Target, 3-hydroxyacyl-CoA dehydrogenase from an Actinomycetes bacterium: MESKTMSPGEIAPTDASRELAFIAPAIIEVIEGARSVTQLGGLINEDVYQTLRRRAIEQATLRRERGLKPASYPKVTVTNIHQELQRPGLIDSIVLLRIKNRTRAMTVRLEHRIGRWLATAITVL

Starting binder, a 123-residue nanobody: QVQLVESGGGLVQAGGSLRLSCAASGRINSARLMGWFRQAPGKERESVAAIGLRSGRAHYADSVKGRFTISRDNSKNTVYLQMNSLKPEDTAVYYCAAMNGIGKRTSEDNVYWGQGTQVTVSS

This is the structural model for those sequences.
């Protein structure tokens, strides 16, 4: 039996819109080299951390090979958030982001742990 | 592997309508979302619409809200994009995508793409 002991049935395990509105743009900034992945500590798990570190290194390598500088700060706007509650404390989501003149999609899995939502898996499309 | 086949593209005058279909086959059991993307000549591919395969909940890019509707056939692994009030700026190759296991760690299993279907809207 899995139940919260003190605050059953409140909204906390069903809505992560505020967390997604911060995390999704921040993930793009990490991949583009404008934000350190360590700034997302406490918001992401180890698997996501390693994924982002690898993606950021790959992008930095490509920029160096082509003589390019990191993006100084990409303008990233969340345009839509879709959340699908799989069970209490587990949300699968898709976030649409506007980056310059195009819309990109990101998927984020969130697990509610110790009073907060933690991103436990991501895919940037 | 998941195999996606798009159909329904074509040439239409501005203000007209088209209905795109995307049939999914193969190892579809792990797909959680399906969606439509488009790419105009000289531009980056962009998201158009997506639908949750469990919930049926749809969402849309701002540029198509109110004009496009994504839907799913419950008895088949098929999604549709009804495109109404088409504009010349909707001209693009439209791709169906299946997003396997939201948040899976391996990049090779994350997204499957169809071959694309051309939509041309004349003024």
């Amino acid at each position: 039996m899995e139940s919260k002991t003190m605050s059953p049935g409140e909204i906390a395990p069903t809505d992560a819109s505020r967390e997604l509105a911060f995390i999704a743009p921040a993930i793009i900034e990490v991949i583009e080299g404008a934000r350190s992945v360590t700034q997302l500590g406490g918001l992401i798990n180890e698997d996501v951390y390693q994924t982002l570190r690898r993606r950021a290194i790959e992008q930095a390598t490509l920029r160096r090979e082509r003589g390019l500088k990191p993006a100084s700060y990409p303008k990233v706007t969340v345009t839509n958030i879709h959340q699908e509650l799989q069970r209490p404390g587990l949300i699968d989501s898709i976030v649409l982001l506007r980056i310059k003149n195009r819309t990109r999609a990101m998927t984020v899995r969130l697990e509610h742990r110790i009073g907060r939502w933690l991103a436990t898996a991501i895919t940037v499309l | 592997q998941v195999q996606l086949v798009e159909s329904g593209g074509g040439l239409v005058q501005a203000g007209g309508s088209l209905r795109l279909s995307c049939a999914a086959s193969g190892r579809i059991n792990s797909a959680r979302l399906m969606g439509w993307f488009r790419q105009a000549p000289g531009k980056e591919r962009e998201s158009v619409a997506a639908i949750g395969l469990r919930s049926g909940r749809a969402h849309y890019a701002d540029s198509v809200k109110g004009r496009f509707t994504i839907s799913r056939d419950n008895s088949k692994n098929t999604v549709y994009l009804q495109m109404n009030s088409l504009k010349p700026e909707d001209t693009a190759v439209y791709y169906c995508a299946a997003m396997n296991g939201i948040g899976k760690r391996t990049s090779e299993d994350n997204v499957y793409w169809g071959q694309g279907t051309q939509v041309t809207v004349s003024s």

The site lies mostly on the target's β-strands, where hydrophobic I94, A105 and L125 sit among polar and charged residues such as H82, E84, D92 and T107. The starting nanobody engages it with all three CDR loops and with its framework: binder F37 rests on target A105 and L125, binder E44 forms a salt bridge with target R102, and binder S47 pairs its backbone with that of target T103.

Residues are numbered sequentially along each chain, not by an antibody scheme. Each step mutates the parent sequence, meaning the best design so far, and is compared with it. All structures and binding outcomes are computational estimates, and none has been measured.

## Step 1: R54N, G103T, R105M

Predicted binding after R54N, G103T and R105M is weaker, and the parent sequence is kept. In the parent, CDR2 R54 lies against target E84, while in CDR3, G103 grazes target A121 and R105 forms a salt bridge with target D47. Methionine cannot preserve that charge pair, which may contribute, but the variant has no reliable pose to examine.

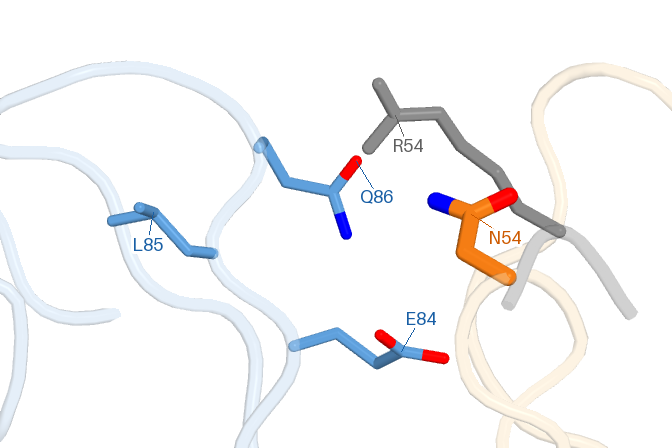
R54N beside target E84, L85 and Q86, with the old side chain gray, the new one orange and target residues blue. Each close-up shows one of several predicted models, with close polar atoms joined by dashes; the description keeps to bonds found in a majority of the models.

## Step 2: R57M, I102L

In the model, R57M and I102L seem inconsequential for binding, and neither is retained. Methionine at CDR2 position 57 contacts target H82 as arginine does. Leucine at CDR3 position 102 keeps target D92 and trades T107 for R109, and binder E108 gains a salt bridge with target R55. Exchanging similar aliphatic side chains plausibly leaves the packing about equivalent.

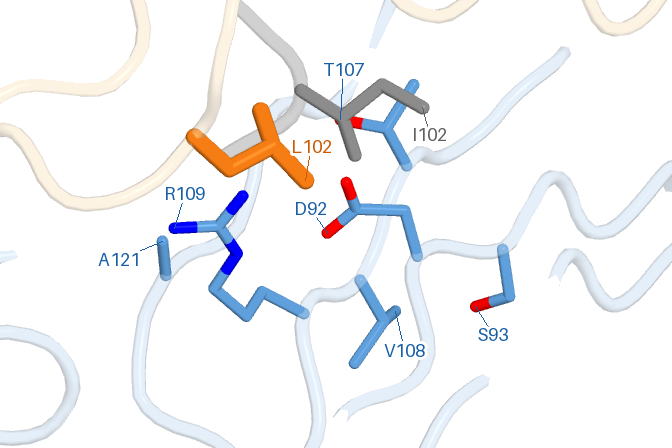
I102L among target D92, T107, R109 and A121.

## Step 3: I102Y, S107G

The I102Y/S107G variant is predicted to associate more readily with the target and becomes the parent sequence. Y102 keeps the isoleucine's contacts with target D92 and T107 and extends to R109 and A121. In CDR3, S107 has no stable contact, whereas the G107 backbone hydrogen-bonds to target I122 and T123. Binder H59 also gains a hydrogen bond to target N80. The broader ring, glycine's backbone freedom, or both may be responsible.

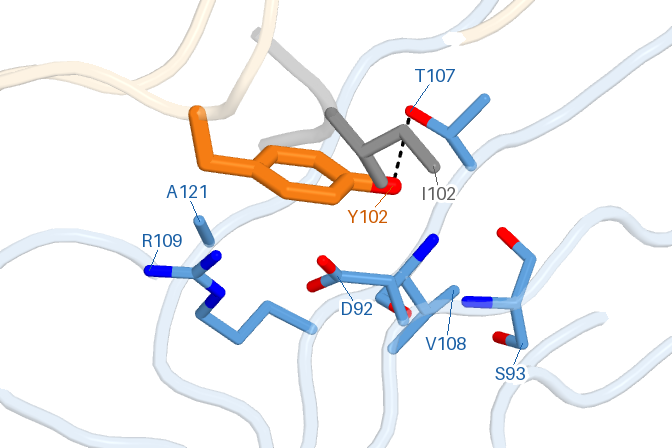
I102Y among target D92, T107, R109 and A121.

## Step 4: L33K, G107P

L33K with G107P produces much weaker predicted binding, and both are discarded. No dependable pose emerges. In the parent, CDR1 L33 sits on target I94 and G107 bonds to the backbone of target I122. Lysine would bring charge to a hydrophobic contact, while proline restricts the backbone and lacks an amide hydrogen, so either could disrupt the interface.

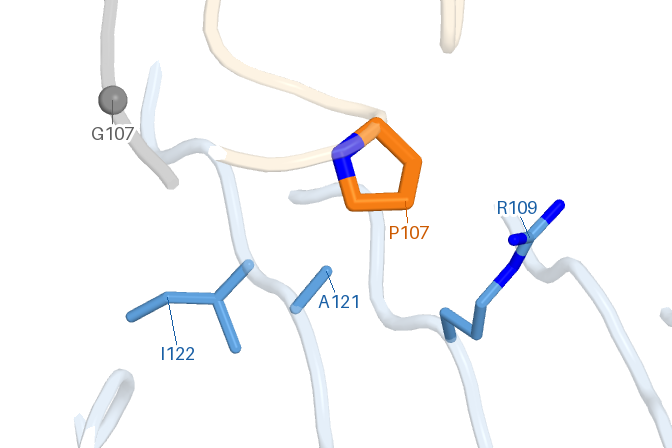
G107P near target R109, A121 and I122, with the variant laid onto the parent's pose.

## Step 5: K104Y, V111A

For this binder, K104Y and V111A greatly hinder modelled binding, so the parent sequence stands. Both are in CDR3, where K104 only brushes target D47 and V111 rests against target L125. Shortening the valine may remove useful hydrophobic contact, although the variant cannot be placed with confidence and the tyrosine may also matter.

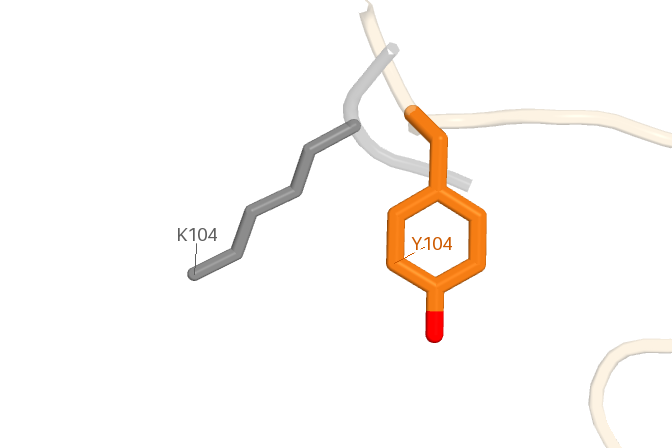
K104Y, with no target residue close enough to be drawn.

## Step 6: R54K, S55N, R57Y

The R54K/S55N/R57Y variant is expected to bind the target worse and is set aside. In the parent's CDR2, R54 contacts target E84 and hydrogen-bonds to Q86, R57 lies on target H82, and S55 grazes the same histidine. Lysine keeps the charge of arginine but not its hydrogen-bonding geometry. With the new pose uncertain, the cause remains unresolved.

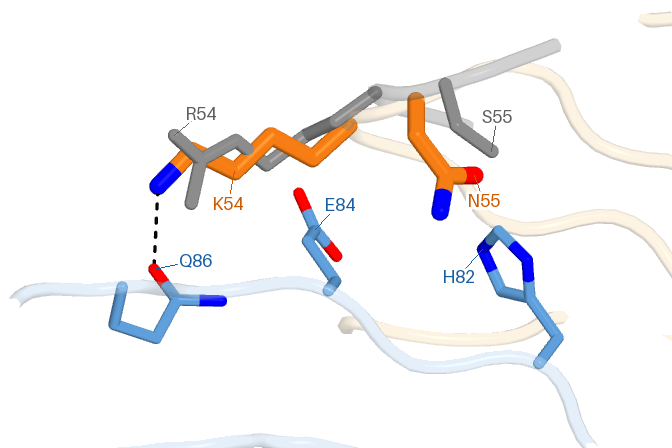
S55N and R54K beside target H82, E84 and Q86.

## Step 7: R32F, R57A

Computed binding after R32F and R57A is stronger, and both enter the parent sequence. CDR1 R32 hydrogen-bonds to target Q86 but lies close to the like charge of target R109. F32 instead packs against target D92 and T107, while A57 retains only marginal contact with target H82. Relief of repulsion and new ring packing offer a likely explanation, though the two mutations are not tested separately.

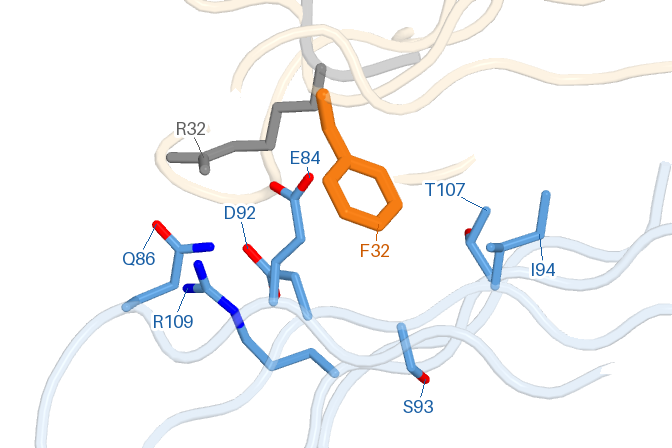
R32F among target Q86, D92, I94, T107 and R109.

## Step 8: A50R, R54L, G103N

Placed in the parent sequence, A50R, R54L and G103N appear highly unfavorable to predicted binding and are dropped. Binder A50 and G103 lightly touch target I94 and R109, respectively, and R54 hydrogen-bonds to target Q86. The variant yields no trustworthy pose. Leucine cannot make that side-chain bond, and a long, charged residue at CDR2 position 50 may fit poorly beside the isoleucine.

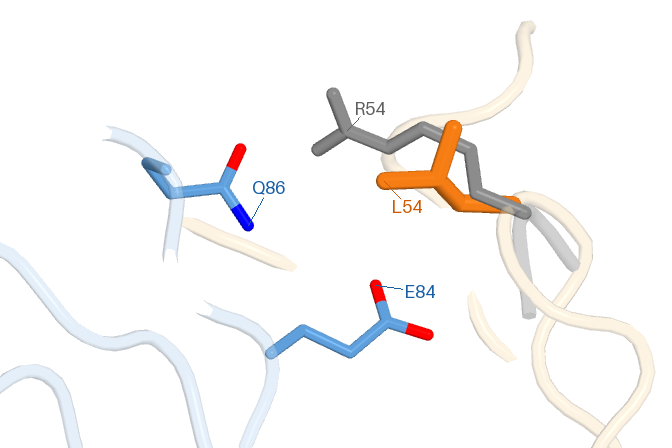
R54L near target E84 and Q86, with the variant laid onto the parent's pose.

## Step 9: R54Y, Y102W

R54Y with Y102W yields weaker modelled binding, leaving the parent sequence unchanged. Y54 lies against target E84 and Q86 without the arginine's hydrogen bond. Y102 hydrogen-bonds to target T107 and T123 and contacts R109 and A121, whereas W102 simply packs against target D92 and R109. The larger ring apparently does not make up for the contacts lost at the two positions.

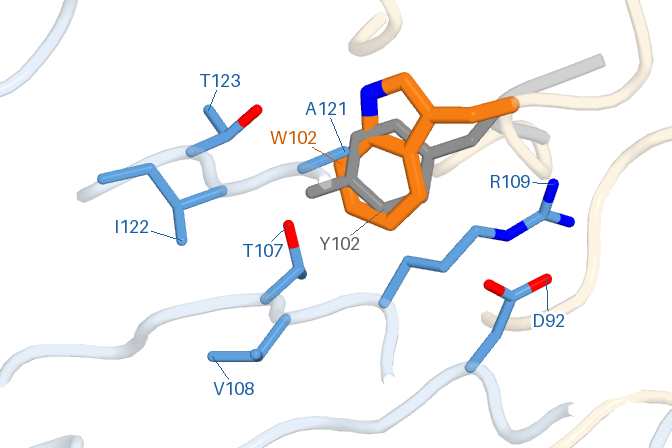
Y102W among target D92, T107, R109, A121 and T123.

## Step 10: F32W, A50K, S55T

F32W, A50K and S55T are predicted to hinder binding severely, and none is kept. In the parent, F32 contacts target D92 and T107, A50 grazes target I94, and S55 hydrogen-bonds to target H82 and E84. All three replacements add bulk, and position 50 again receives a positive charge. Crowding is plausible, but there is no reliable pose to confirm it.

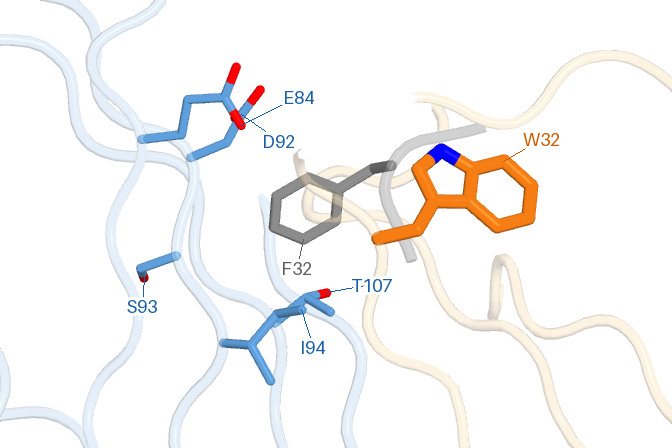
F32W among target E84, D92, I94 and T107.

## Step 11: M99V, T106Q

The M99V/T106Q variant is computed to bind the target better and becomes the parent sequence. In CDR3, V99 keeps the methionine's contact with target T107 and exchanges T123 for L125, while position 106 has no stable contact before or after. Binder Y102 gives up its hydrogen bond to target T107 and its packing on R109, now meeting target Q86 and L90 and making a backbone hydrogen bond to D92. Binder H59 loses its packing on target N80. The gain may reflect a resettled loop as much as the valine's hydrophobic contact.

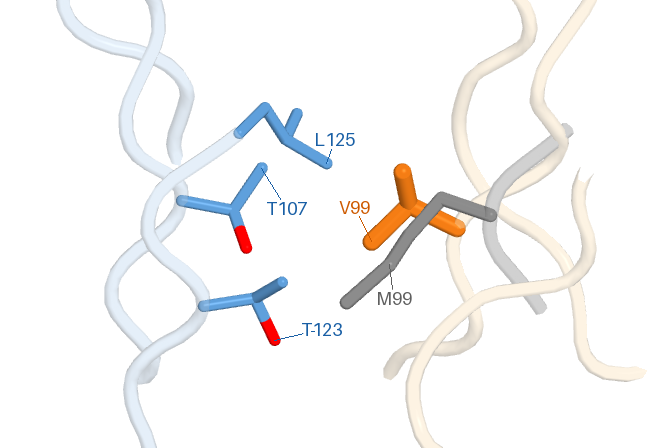
M99V beside target T107, T123 and L125.

## Step 12: S55R, Y102H, V111I

Predicted binding after S55R, Y102H and V111I is far weaker, and the mutations are discarded. R55 loses the serine's hydrogen bond to target E84 and finds no lasting partner. H102 only skims target R109, abandoning the tyrosine's contacts with target Q86, R87, L90 and D92. I111 meets target T123 and L125 as valine does. The losses at 55 and 102 probably outweigh new packing by binder H59 and V99.

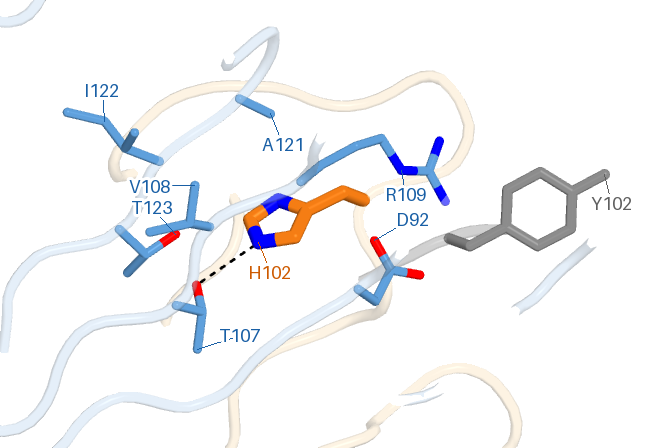
Y102H near target D92, T107 and R109, with the parent laid onto the new pose.

## Step 13: G52P, V99T, Y102F

G52P, V99T and Y102F together seem to matter little for modelled binding and are not adopted. The pose shifts. In CDR2, G52 scarcely reaches target E84, whereas P52 contacts target H82, E84 and I94. T99 keeps target L125 but loses T107, and F102 settles against target D92, V108, R109 and A121, away from Q86 and L90. Binder F32 adds target I94. Gains and losses may cancel.

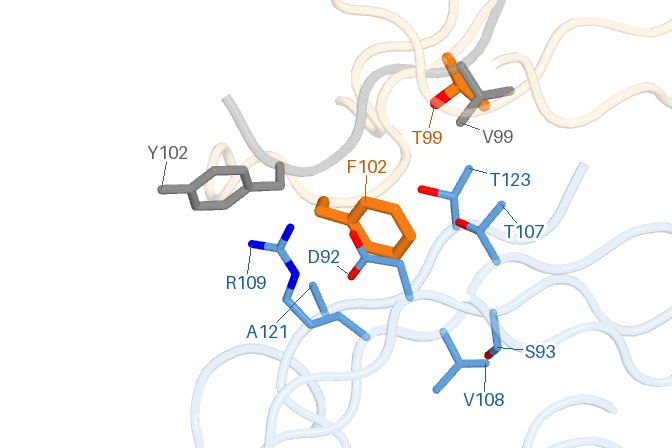
Y102F and V99T near target D92, T107, R109 and T123, with the parent laid onto the new pose.

## Step 14: L33Y, V111Y

L33Y with V111Y produces much weaker computed binding, so the parent sequence stands. Y33 keeps target I94 and adds T107, and Y111 keeps target T123 and L125, so local contacts do not explain the result. Despite some gains elsewhere, binder F32 loses target T107 and binder Y102 loses target Q86 and L90, suggesting that the added rings displace other parts of the interface.

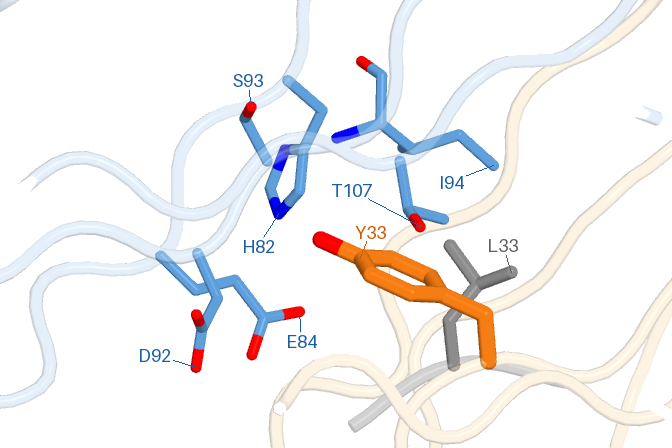
L33Y among target H82, E84, I94 and T107.

## Step 15: A31I, L33M, G52S

For this binder, A31I, L33M and G52S help predicted binding, and all are carried forward. M33 spans target I94 and T107, where leucine reaches only I94, and S52 turns a marginal contact with target E84 into a hydrogen bond. CDR1 position 31 has no stable contact in either design. Binder F32 gains target I94, binder H59 gains target L96, and binder R54 forms a salt bridge with target D92. A flexible chain and a small hydroxyl group may add contact without crowding their neighbors.

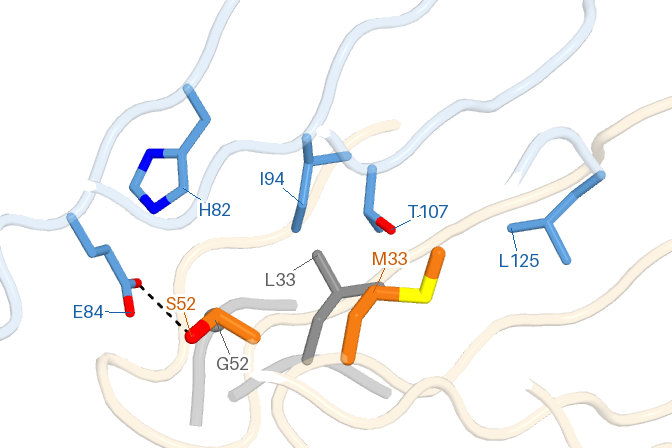
L33M and G52S beside target H82, E84, I94 and T107.

## Step 16: S52K, A57N

The S52K/A57N variant is expected to bind the target far worse and is not retained. K52 loses the hydrogen bond to target E84, reaching instead target H82 and the Q83 backbone, while N57 loses the alanine's contact with that histidine. Binder F32, M33 and S47 also shed contacts, although R54 and V111 gain some. Lysine may be too long here, despite the acidic residue nearby.

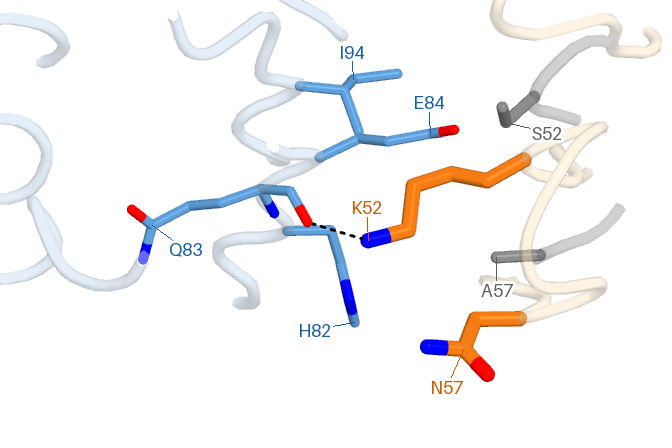
S52K and A57N beside target H82, Q83, E84 and I94.

## Step 17: F32L, S52P

Modelled binding after F32L and S52P is about the same, and the parent sequence is kept. L32 preserves the ring's contacts with target E84, D92, I94 and T107, losing only S93. P52 replaces the hydrogen bond to target E84 with packing on target H82 and I94. Binder S55 also loses its bond to target E84, while binder R54 moves its salt bridge there from target D92. The new contacts appear to compensate for the old.

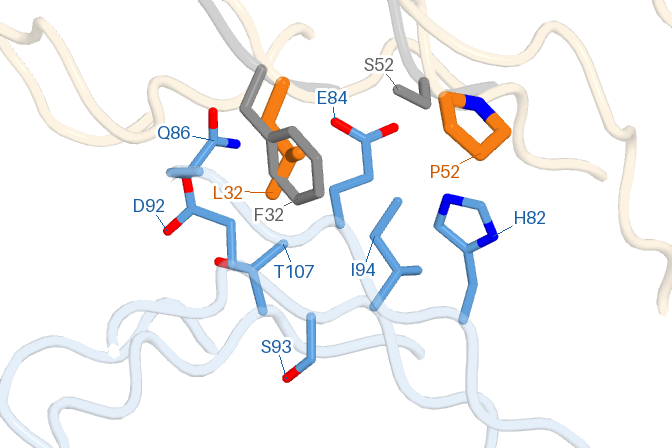
F32L and S52P among target H82, E84, D92, I94 and T107.

## Final design and interface preferences

The best design comes from step 15 and is predicted to bind far better than the start, with a confidently modelled interface. It carries A31I, R32F, L33M, G52S, R57A, M99V, I102Y, T106Q and S107G.

Final sequence: QVQLVESGGGLVQAGGSLRLSCAASGRINSIFMMGWFRQAPGKERESVAAISLRSGAAHYADSVKGRFTISRDNSKNTVYLQMNSLKPEDTAVYYCAAVNGYGKRQGEDNVYWGQGTQVTVSS

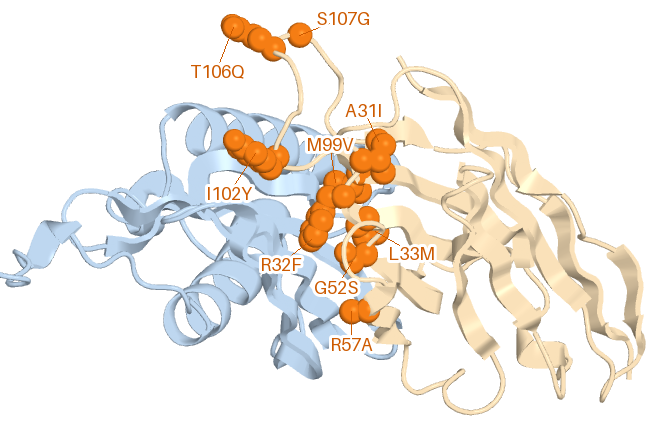
The final complex, with the target pale blue, the binder pale orange and side chains that differ from the start as orange spheres.

The predictions favor a hydrophobic center of moderate bulk. Binder F32 and M33 cover target I94 and T107, with leucine apparently tolerated at 32, while binder F37, V99, V111 and W113 cover the patch around target T123 and L125. Tyrosine is favored at binder position 102, where it reaches target Q86, R87, L90 and D92. Phenylalanine there appears in a neutral variant, tryptophan and histidine in poorer ones.

Around this center, the models favor small hydrogen-bond donors at binder 52 and 55 facing target E84, though proline is tolerated at 52, and arginine at 54 for target Q86 and D92. Binder A57 and H59 lie on target H82. In the framework, acidic E44 and D62 pair with target R102 and R98, and S47 bonds to the backbone of target T103, although no step tests these positions.

The predictions argue against long, positive side chains at binder 33, 50, 52 and 55, larger rings at 32 and 102, tyrosine at 33, proline at 107, and the tested replacements of R54 and V111. Because every step combines mutations, each of these single-position preferences remains an inference.